Engineer: The target is an RsbT co-antagonist protein RsbRD N-terminal domain-containing protein from Chlorobiaceae. Its binding site is mostly helical, with a few loop residues, and the binder is a 70-residue minibinder.

Target sequence: MTRAWEQIVKENRNVLLERWTSSVVAMLPGGMSHGSLVATAIAEELGVLLDAVADRSMQAAEPIMRITRILAVQDIPPSKSLSILFMLKGMIEALPVECDHPCRDRLEELTLQAFDSYMKHRETIYQIKYDEARRKMHMALRRAEA

Starting binder sequence: SDITAADIKEVKRQAVEKHGLPLDEDLDKDLILLQITEVEDDDPDEGGELFRFWFVDKKTGKMYMLDYRN

Structure prediction before any mutation:
Amino acid sequence: MTRAWEQIVKENRNVLLERWTSSVVAMLPGGMSHGSLVATAIAEELGVLLDAVADRSMQAAEPIMRITRILAVQDIPPSKSLSILFMLKGMIEALPVECDHPCRDRLEELTLQAFDSYMKHRETIYQIKYDEARRKMHMALRRAEA
Amino acid sequence: SDITAADIKEVKRQAVEKHGLPLDEDLDKDLILLQITEVEDDDPDEGGELFRFWFVDKKTGKMYMLDYRN
């Protein structure tokens, strides 16, 4: 059966999503020429994730993977990137129902999943950067030998 | 010094060529831009500014990086 905090989140979905999206988008680096596209992608995935927070039958892994990918590419530090779940906790606590122990457990569980996902993306990003740096060095060596 | 829509389209074309991606008439739908940053230019004789682009292919989930001089 749906817990009280889950029902309150569902009833306040649009307000929570608007506030949450605004706070996460504010983390993006200033001066991005394509910022509206990234912000739109974030808003879409936060909506999917919020629904999964309130309904354990919904899978959170895919929106977590997509959100953490965006944040990792932006070079936002892991502590700041993972804080998006703490932002949501605070917004839920501003509603008439307190975020109780099961609510906190759910958000902690999702934060740990986000950590795993973020670190996997960070590894992939590092490998891509490393391979490109190697390619540039090999090309520079060929130019010097020729 | 600003990246234009034409620049983004050209960078997507170069990414397809560099990585041997399947040719698709709608590159905007397949490659999602994640980030553009200006990076240190190791070859100042080339002129222009050097930018680093990150994309993800929405079909495969693979990320790609390309440095582009405007």
């Amino acid at each position: 059966m749906t817990r009280a905090w889950e029902q309150i989140v569902k009833e306040n979905r649009n307000v929570l999503l608007e506030r949450w999206t605004s706070s996460v988008v504010a983390m993006l680096p200033g001066g991005m020429s394509h910022g509206s596209l990234v912000a739109t992608a974030i808003a879409e995935e936060l909506g999917v994730l919020l629904d999964a927070v309130a309904d354990r039958s919904m899978q959170a892994a895919e929106p977590i993977m997509r959100i953490t990918r965006i944040l990792a590419v932006q070079d936002i530090p892991p502590s700041k990137s993972l804080s998006i779940l703490f932002m949501l906790k605070g917004m839920i606590e501003a509603l008439p129902v307190e975020c109780d122990h099961p609510c906190r457990d759910r958000l902690e569980e999702l934060t740990l999943q986000a950590f795993d996902s973020y670190m996997k993306h960070r590894e992939t990003i590092y490998q891509i950067k490393y391979d490109e740096a190697r390619r540039k060095m090999h090309m520079a060596l060929r130019r010097a030998e020729a | 010094s600003d990246i234009t829509a034409a620049d983004i389209k050209e960078v997507k074309r170069q990414a397809v060529e560099k990585h041997g991606l399947p040719l698709d008439e709608d590159l905007d739908k397949d490659l999602i831009l994640l980030q553009i940053t200006e990076v240190e230019d190791d070859d100042p004789d080339e002129g222009g500014e050097l930018f680093r682009f990150w994309f993800v292919d929405k079909k495969t989930g693979k990320m790609y990086m390309l440095d582009y001089r405007n």

How do they meet?

Analyst: Mainly through the binder's strands, which face target residues including H34, R69, V73, Q74 and the helix carrying I125 to K136. All structures and binding effects here are computed predictions, not experimental measurements. Each mutant is compared with the reference, meaning the best design so far.

Engineer: Binder Q35, on the first strand, rests against target V73 and Q74 and hydrogen-bonds to Q74. Does Q35Y undermine what the reference does well?

Analyst: Yes, predicted binding is weaker, so glutamine stays. Tyrosine still meets target V73 and Q74 and reaches P29, while binder M65 picks up target I128. The hydrogen bond is gone, however, and the added packing apparently does not make up for it.

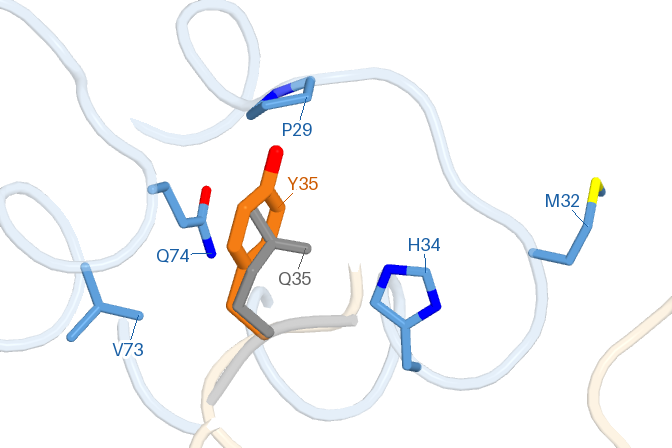
Q35Y, with the old side chain gray, the new one orange, and target P29, M32, H34, V73 and Q74 blue. Only one of the repeated predictions is pictured each time, with dashes for its possible hydrogen bonds; the text follows the consensus of the predictions, so the two can differ.

Engineer: Q35F replaces that same hydrogen-bonding glutamine with phenylalanine. How does it alter the interaction?

Analyst: The predicted interaction is greatly diminished, and the edit is dropped. No reliable bound arrangement emerges, so there are no contacts to interpret. A bulky ring with no polar group may be a poor match for this spot.

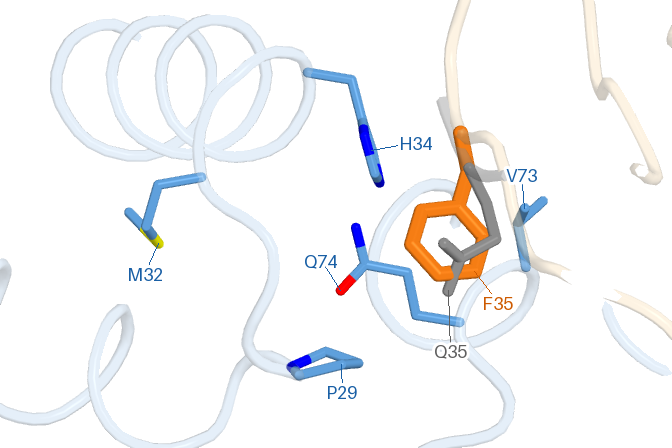
Q35F beside target P29, M32, H34, V73 and Q74.

Engineer: Next door, binder L34 touches target V73 and makes backbone hydrogen bonds to H34 and Q74. Is binding better after L34A, or not?

Analyst: Not better; it is predicted to be about the same, and leucine stays. Alanine keeps the contact with target V73 and the bond to Q74, though not the one to H34. Small adjustments may compensate: binder M63 reaches target V73, and the backbone of binder G61 bonds to target R69.

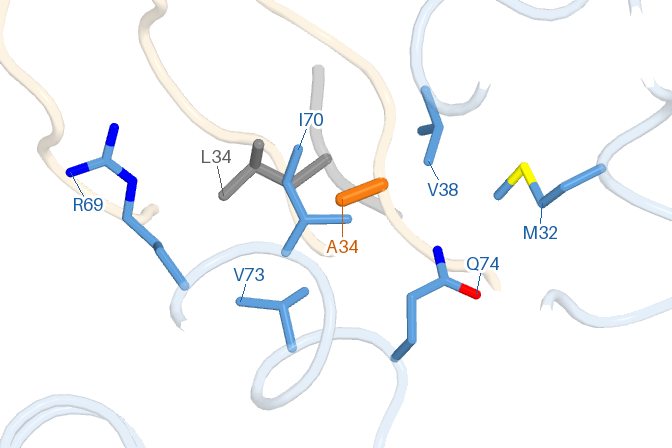
L34A among target M32, V38, R69, I70, V73 and Q74.

Engineer: Binder V56, on the second strand, lies against target R69. How does V56D alter recognition of the target?

Analyst: Modelled recognition is essentially unchanged, so valine remains. Aspartate holds the contact and adds a salt bridge to target R69. The attraction may only repay the cost of stripping water from the two charges.

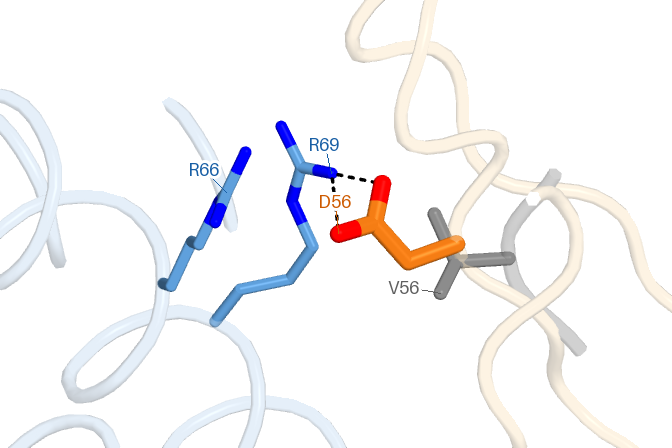
V56D with target R66 and R69.

Engineer: On the first strand, binder I36 leans on target H34. Does I36L undermine the reference?

Analyst: No, it keeps pace in the predictions, without replacing it. Leucine also sits against target H34, suggesting that either branching pattern can supply the hydrophobic surface.

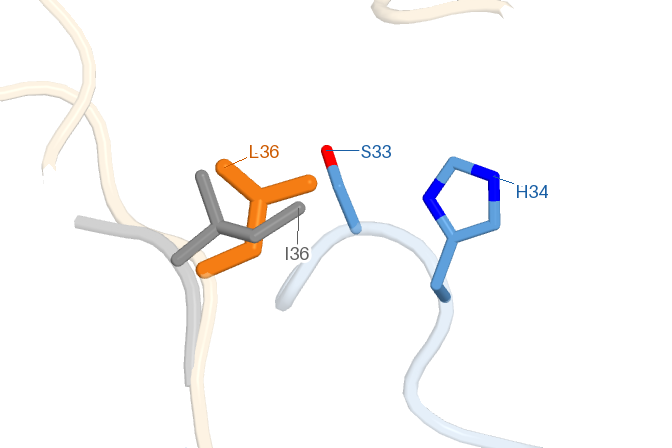
I36L next to target S33 and H34.

Engineer: Back at binder V56, the neighbour of target R69, tell me how V56L alters the interaction.

Analyst: The computed interaction is diminished, and valine stays. Leucine still touches target R69, which also gains a hydrogen bond from the backbone of binder G61. These contacts do not explain the decline.

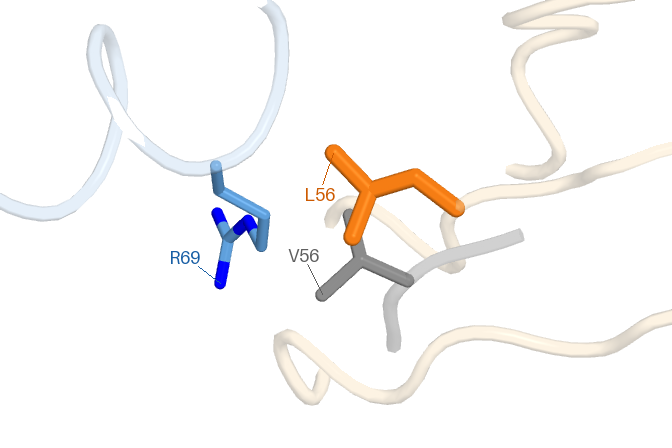
V56L beside target R69.

Engineer: Binder W54, on the second strand, contacts target V73, I125, I128 and K129. Is binding better after W54Q, or not?

Analyst: No, it is predicted to be far worse, so tryptophan is retained. The mutant cannot be placed on the target with confidence. The broad indole ring links target V73 to the helix bearing I125, and a smaller, polar glutamine probably cannot cover that hydrophobic patch.

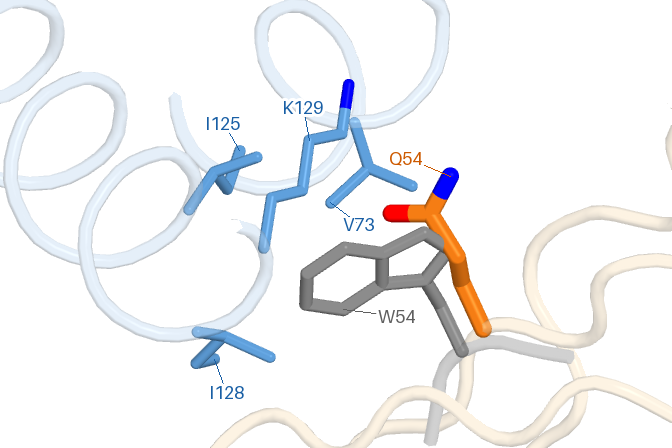
W54Q facing target V73, I125, I128 and K129.

Engineer: Q35N shortens the binder glutamine that touches target V73 and hydrogen-bonds to Q74. What happens to recognition?

Analyst: Predicted recognition improves, and this mutant becomes the reference. Asparagine stays against target V73 and Q74, but trades the Q74 hydrogen bond for bonds to H34 and the backbone of V73. Being one methylene shorter seems to position the amide where it can join both parts of the site.

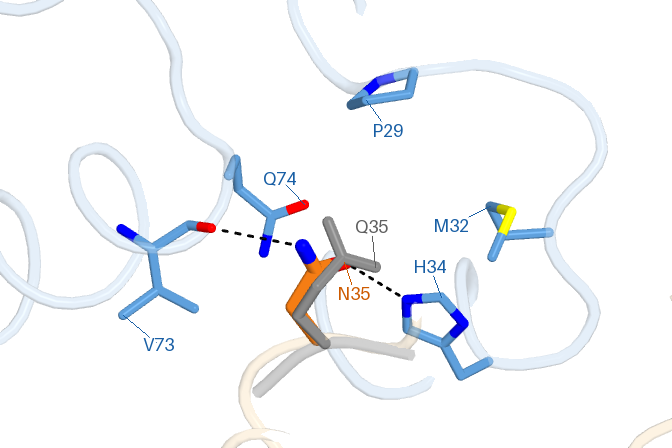
Q35N with target P29, M32, H34, V73 and Q74.

Engineer: In this reference, binder L33 on the first strand packs against target H34. Does L33K undermine what is already there?

Analyst: Yes, predicted binding falls sharply, and leucine stays. Lysine only grazes target V38. Target H34 also loses its hydrogen bond with binder N35, along with its packing and backbone bond with binder I36. The leucine likely helps seat this whole stretch of strand against the histidine, which a flexible, charged side chain does poorly.

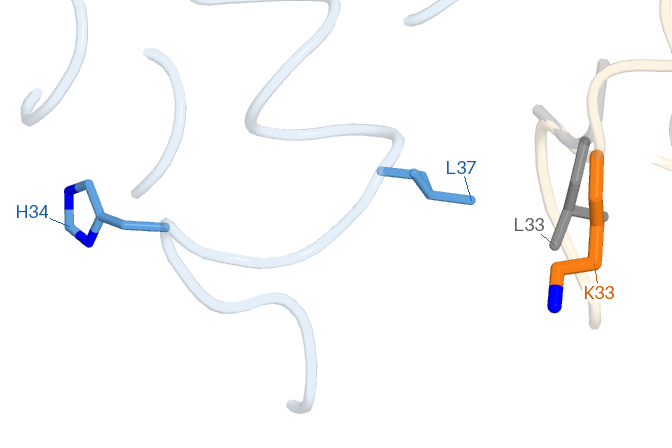
L33K near target H34 and L37.

Engineer: Binder I36 now meets target H34 through both its side chain and a backbone hydrogen bond. How does I36S change the interaction?

Analyst: The modelled interaction is diminished, so isoleucine remains. Serine merely brushes target M32 and S33, and binder N35 loses its bond to target H34. Since leucine is tolerated here, hydrophobic bulk probably supports the surrounding hydrogen bonds.

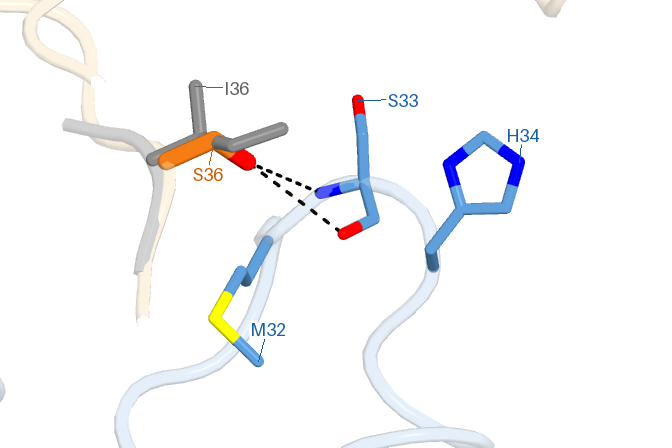
I36S alongside target M32, S33 and H34.

Engineer: Binder I32, also on the first strand, has no consistent contact with the target. Is binding better after I32Q, or not?

Analyst: Better, yes, by prediction, and the reference now carries I32Q/Q35N. Glutamine makes only glancing contact with target A41, R69 and I70, while binder L34 loses a contact with target R69. A polar group may suit this edge of the interface, but the contacts offer no clear explanation.

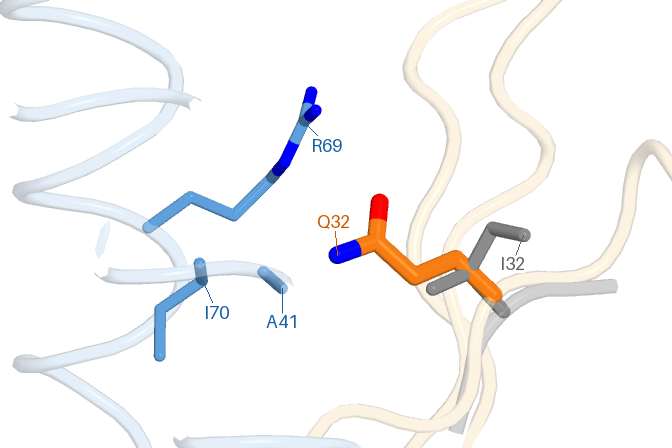
I32Q near target A41, R69 and I70.

Engineer: Binder L23 sits in a loop, with no lasting partner on the target. How does L23S alter recognition?

Analyst: Computed recognition is about the same, and the edit is not kept. Serine does not engage the target either, which is probably why losing the hydrophobic side chain matters little.

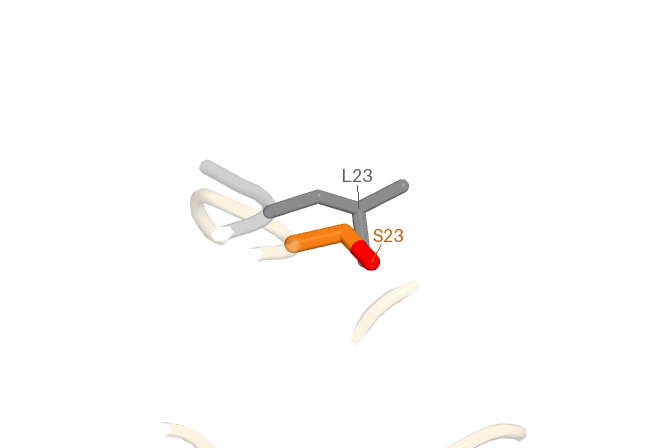
L23S, with no target residue close enough to be drawn.

Engineer: Binder F51, on the second strand, also lacks a regular target contact. Does F51Y undermine the reference?

Analyst: No, it is predicted to keep pace, and the reference stands. Tyrosine's added hydroxyl finds no steady partner on the target. The backbone bond from binder I3 to target S33 disappears, apparently at little cost.

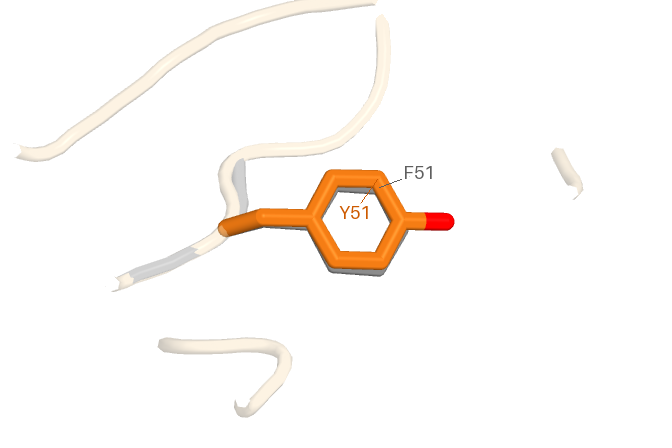
F51Y, with no target residue near enough to show.

Engineer: On the third strand, binder M63 lies against target R69 and I125. Tell me how M63I alters the interaction.

Analyst: It leaves the predicted interaction practically unaltered, so methionine stays. Isoleucine keeps target R69 and exchanges I125 for I128, while binder M65 shifts from target K129 to I128. Binder D67 also comes near the like-charged target E132. Overall, one hydrophobic arrangement seems to substitute for another.

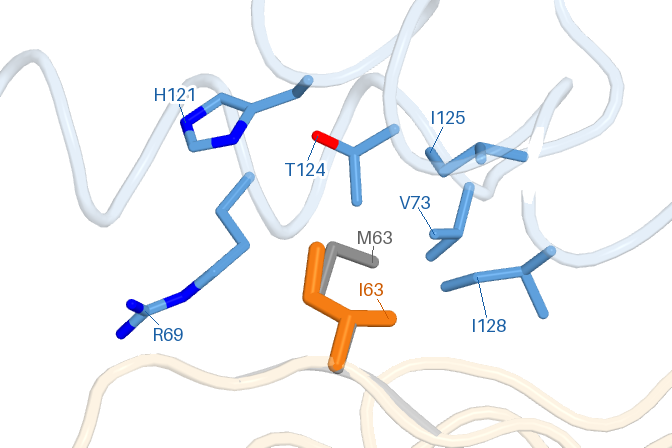
M63I among target R69, V73, H121, T124, I125 and I128.

Engineer: Binder W54 still spans target V73, I125, I128 and K129. Is binding better with W54V, or not?

Analyst: No, the prediction is far worse, and tryptophan remains. Valine reaches only target V73, and binder N35 loses its bond to target H34, though it gains one to Q74. Taken with W54Q, this suggests that hydrophobicity alone is insufficient and that the ring's size and reach matter.

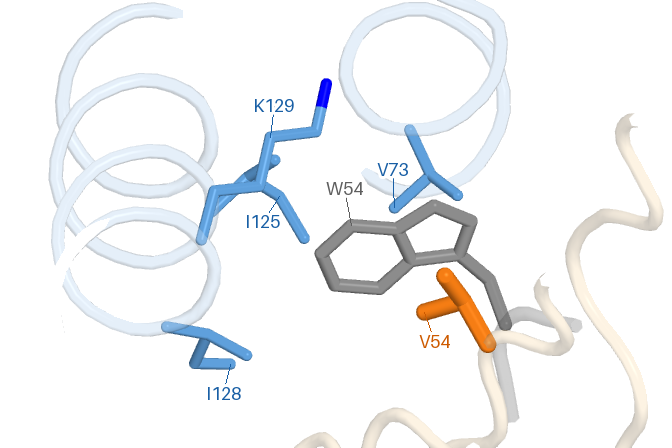
W54V opposite target V73, I125, I128 and K129.

Engineer: Binder P22 is a loop residue without a persistent target contact. How does P22D affect recognition?

Analyst: Predicted recognition is effectively unchanged, so proline stays. Aspartate likewise makes no regular contact, and its charge is presumably too far away to matter.

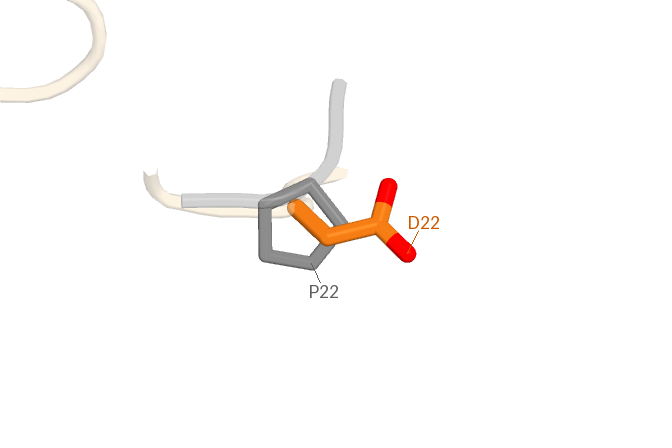
P22D, with no target residue within drawing distance.

Engineer: V56Y puts an aromatic ring where the binder's valine meets target R69. Does that undermine the reference?

Analyst: No, modelled binding holds level, and valine is retained. Tyrosine lies against target R69, as does binder L34 again. With aspartate and tyrosine both tolerated, albeit in different references, neither size nor charge alone accounts for leucine's poorer result.

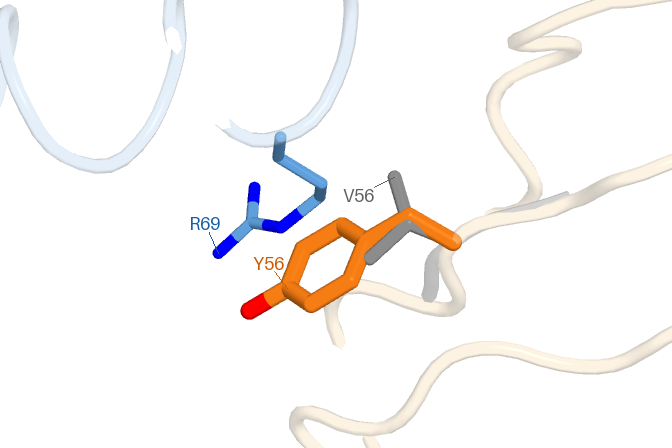
V56Y next to target R69.

Engineer: Binder D42, in a loop, forms a salt bridge with target K136. What does D42E do to the interaction?

Analyst: It leaves the computed interaction much as it is, and aspartate stays. The longer glutamate keeps the charge but has no stable target contact, so this salt bridge probably contributes little.

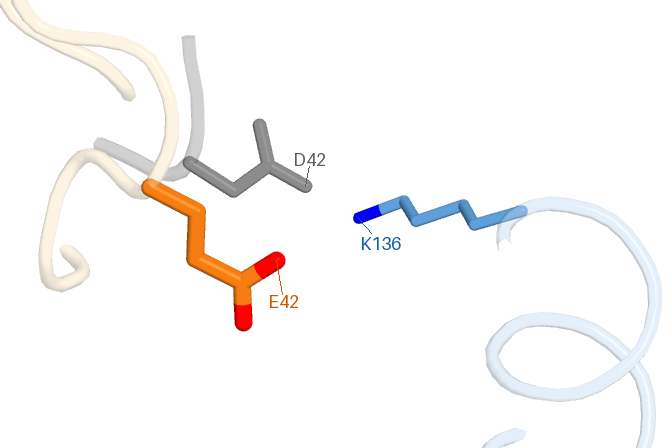
D42E with target K136.

Engineer: Binder I3, in a loop near the chain's start, makes a backbone hydrogen bond to target S33. Is binding better after I3V, or not?

Analyst: Not better; it is expected to be about equal, and the edit is left out. Valine only skims target S33. As with F51Y, losing that bond appears to cost little.

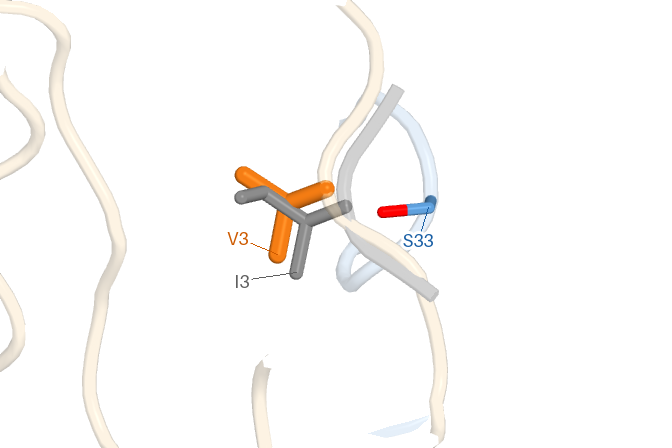
I3V beside target S33.

Engineer: Which design is best overall?

Analyst: The one carrying I32Q/Q35N. It is predicted to bind far better than the start, and its interface is modelled with confidence.

Its sequence: SDITAADIKEVKRQAVEKHGLPLDEDLDKDLQLLNITEVEDDDPDEGGELFRFWFVDKKTGKMYMLDYRN

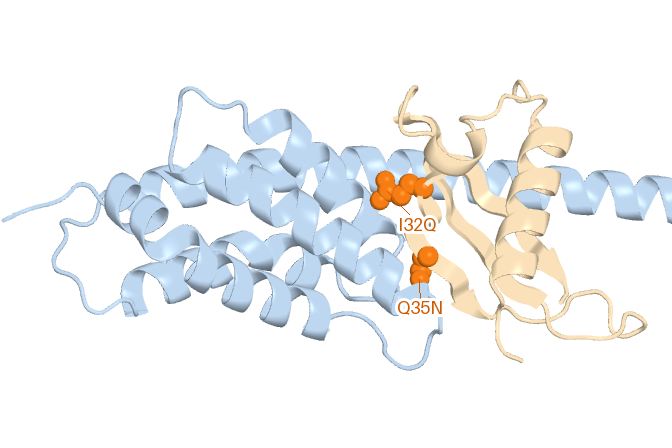
The whole final complex, with the target pale blue, the binder pale orange and the I32Q/Q35N side chains as orange spheres.

Engineer: What does this target want from a binder?

Analyst: The predictions favor a large aromatic anchor and a closely fitted first strand. Tryptophan at binder position 54 covers target V73, I125, I128 and K129. Asparagine at binder position 35 hydrogen-bonds to target H34 and the V73 backbone, flanked by hydrophobic side chains that rest on that histidine: leucine at binder position 33, and isoleucine or leucine at 36. Glutamine is preferred to isoleucine at binder position 32, though the reason is uncertain.

There is more latitude at binder positions 3, 22, 23, 34, 42, 51 and 63, where the edits tried make little predicted difference, as does adding a salt bridge to target R69. On the binder, the predictions argue against shrinking W54, putting tyrosine or phenylalanine at 35, and placing lysine at 33, serine at 36 or leucine at 56.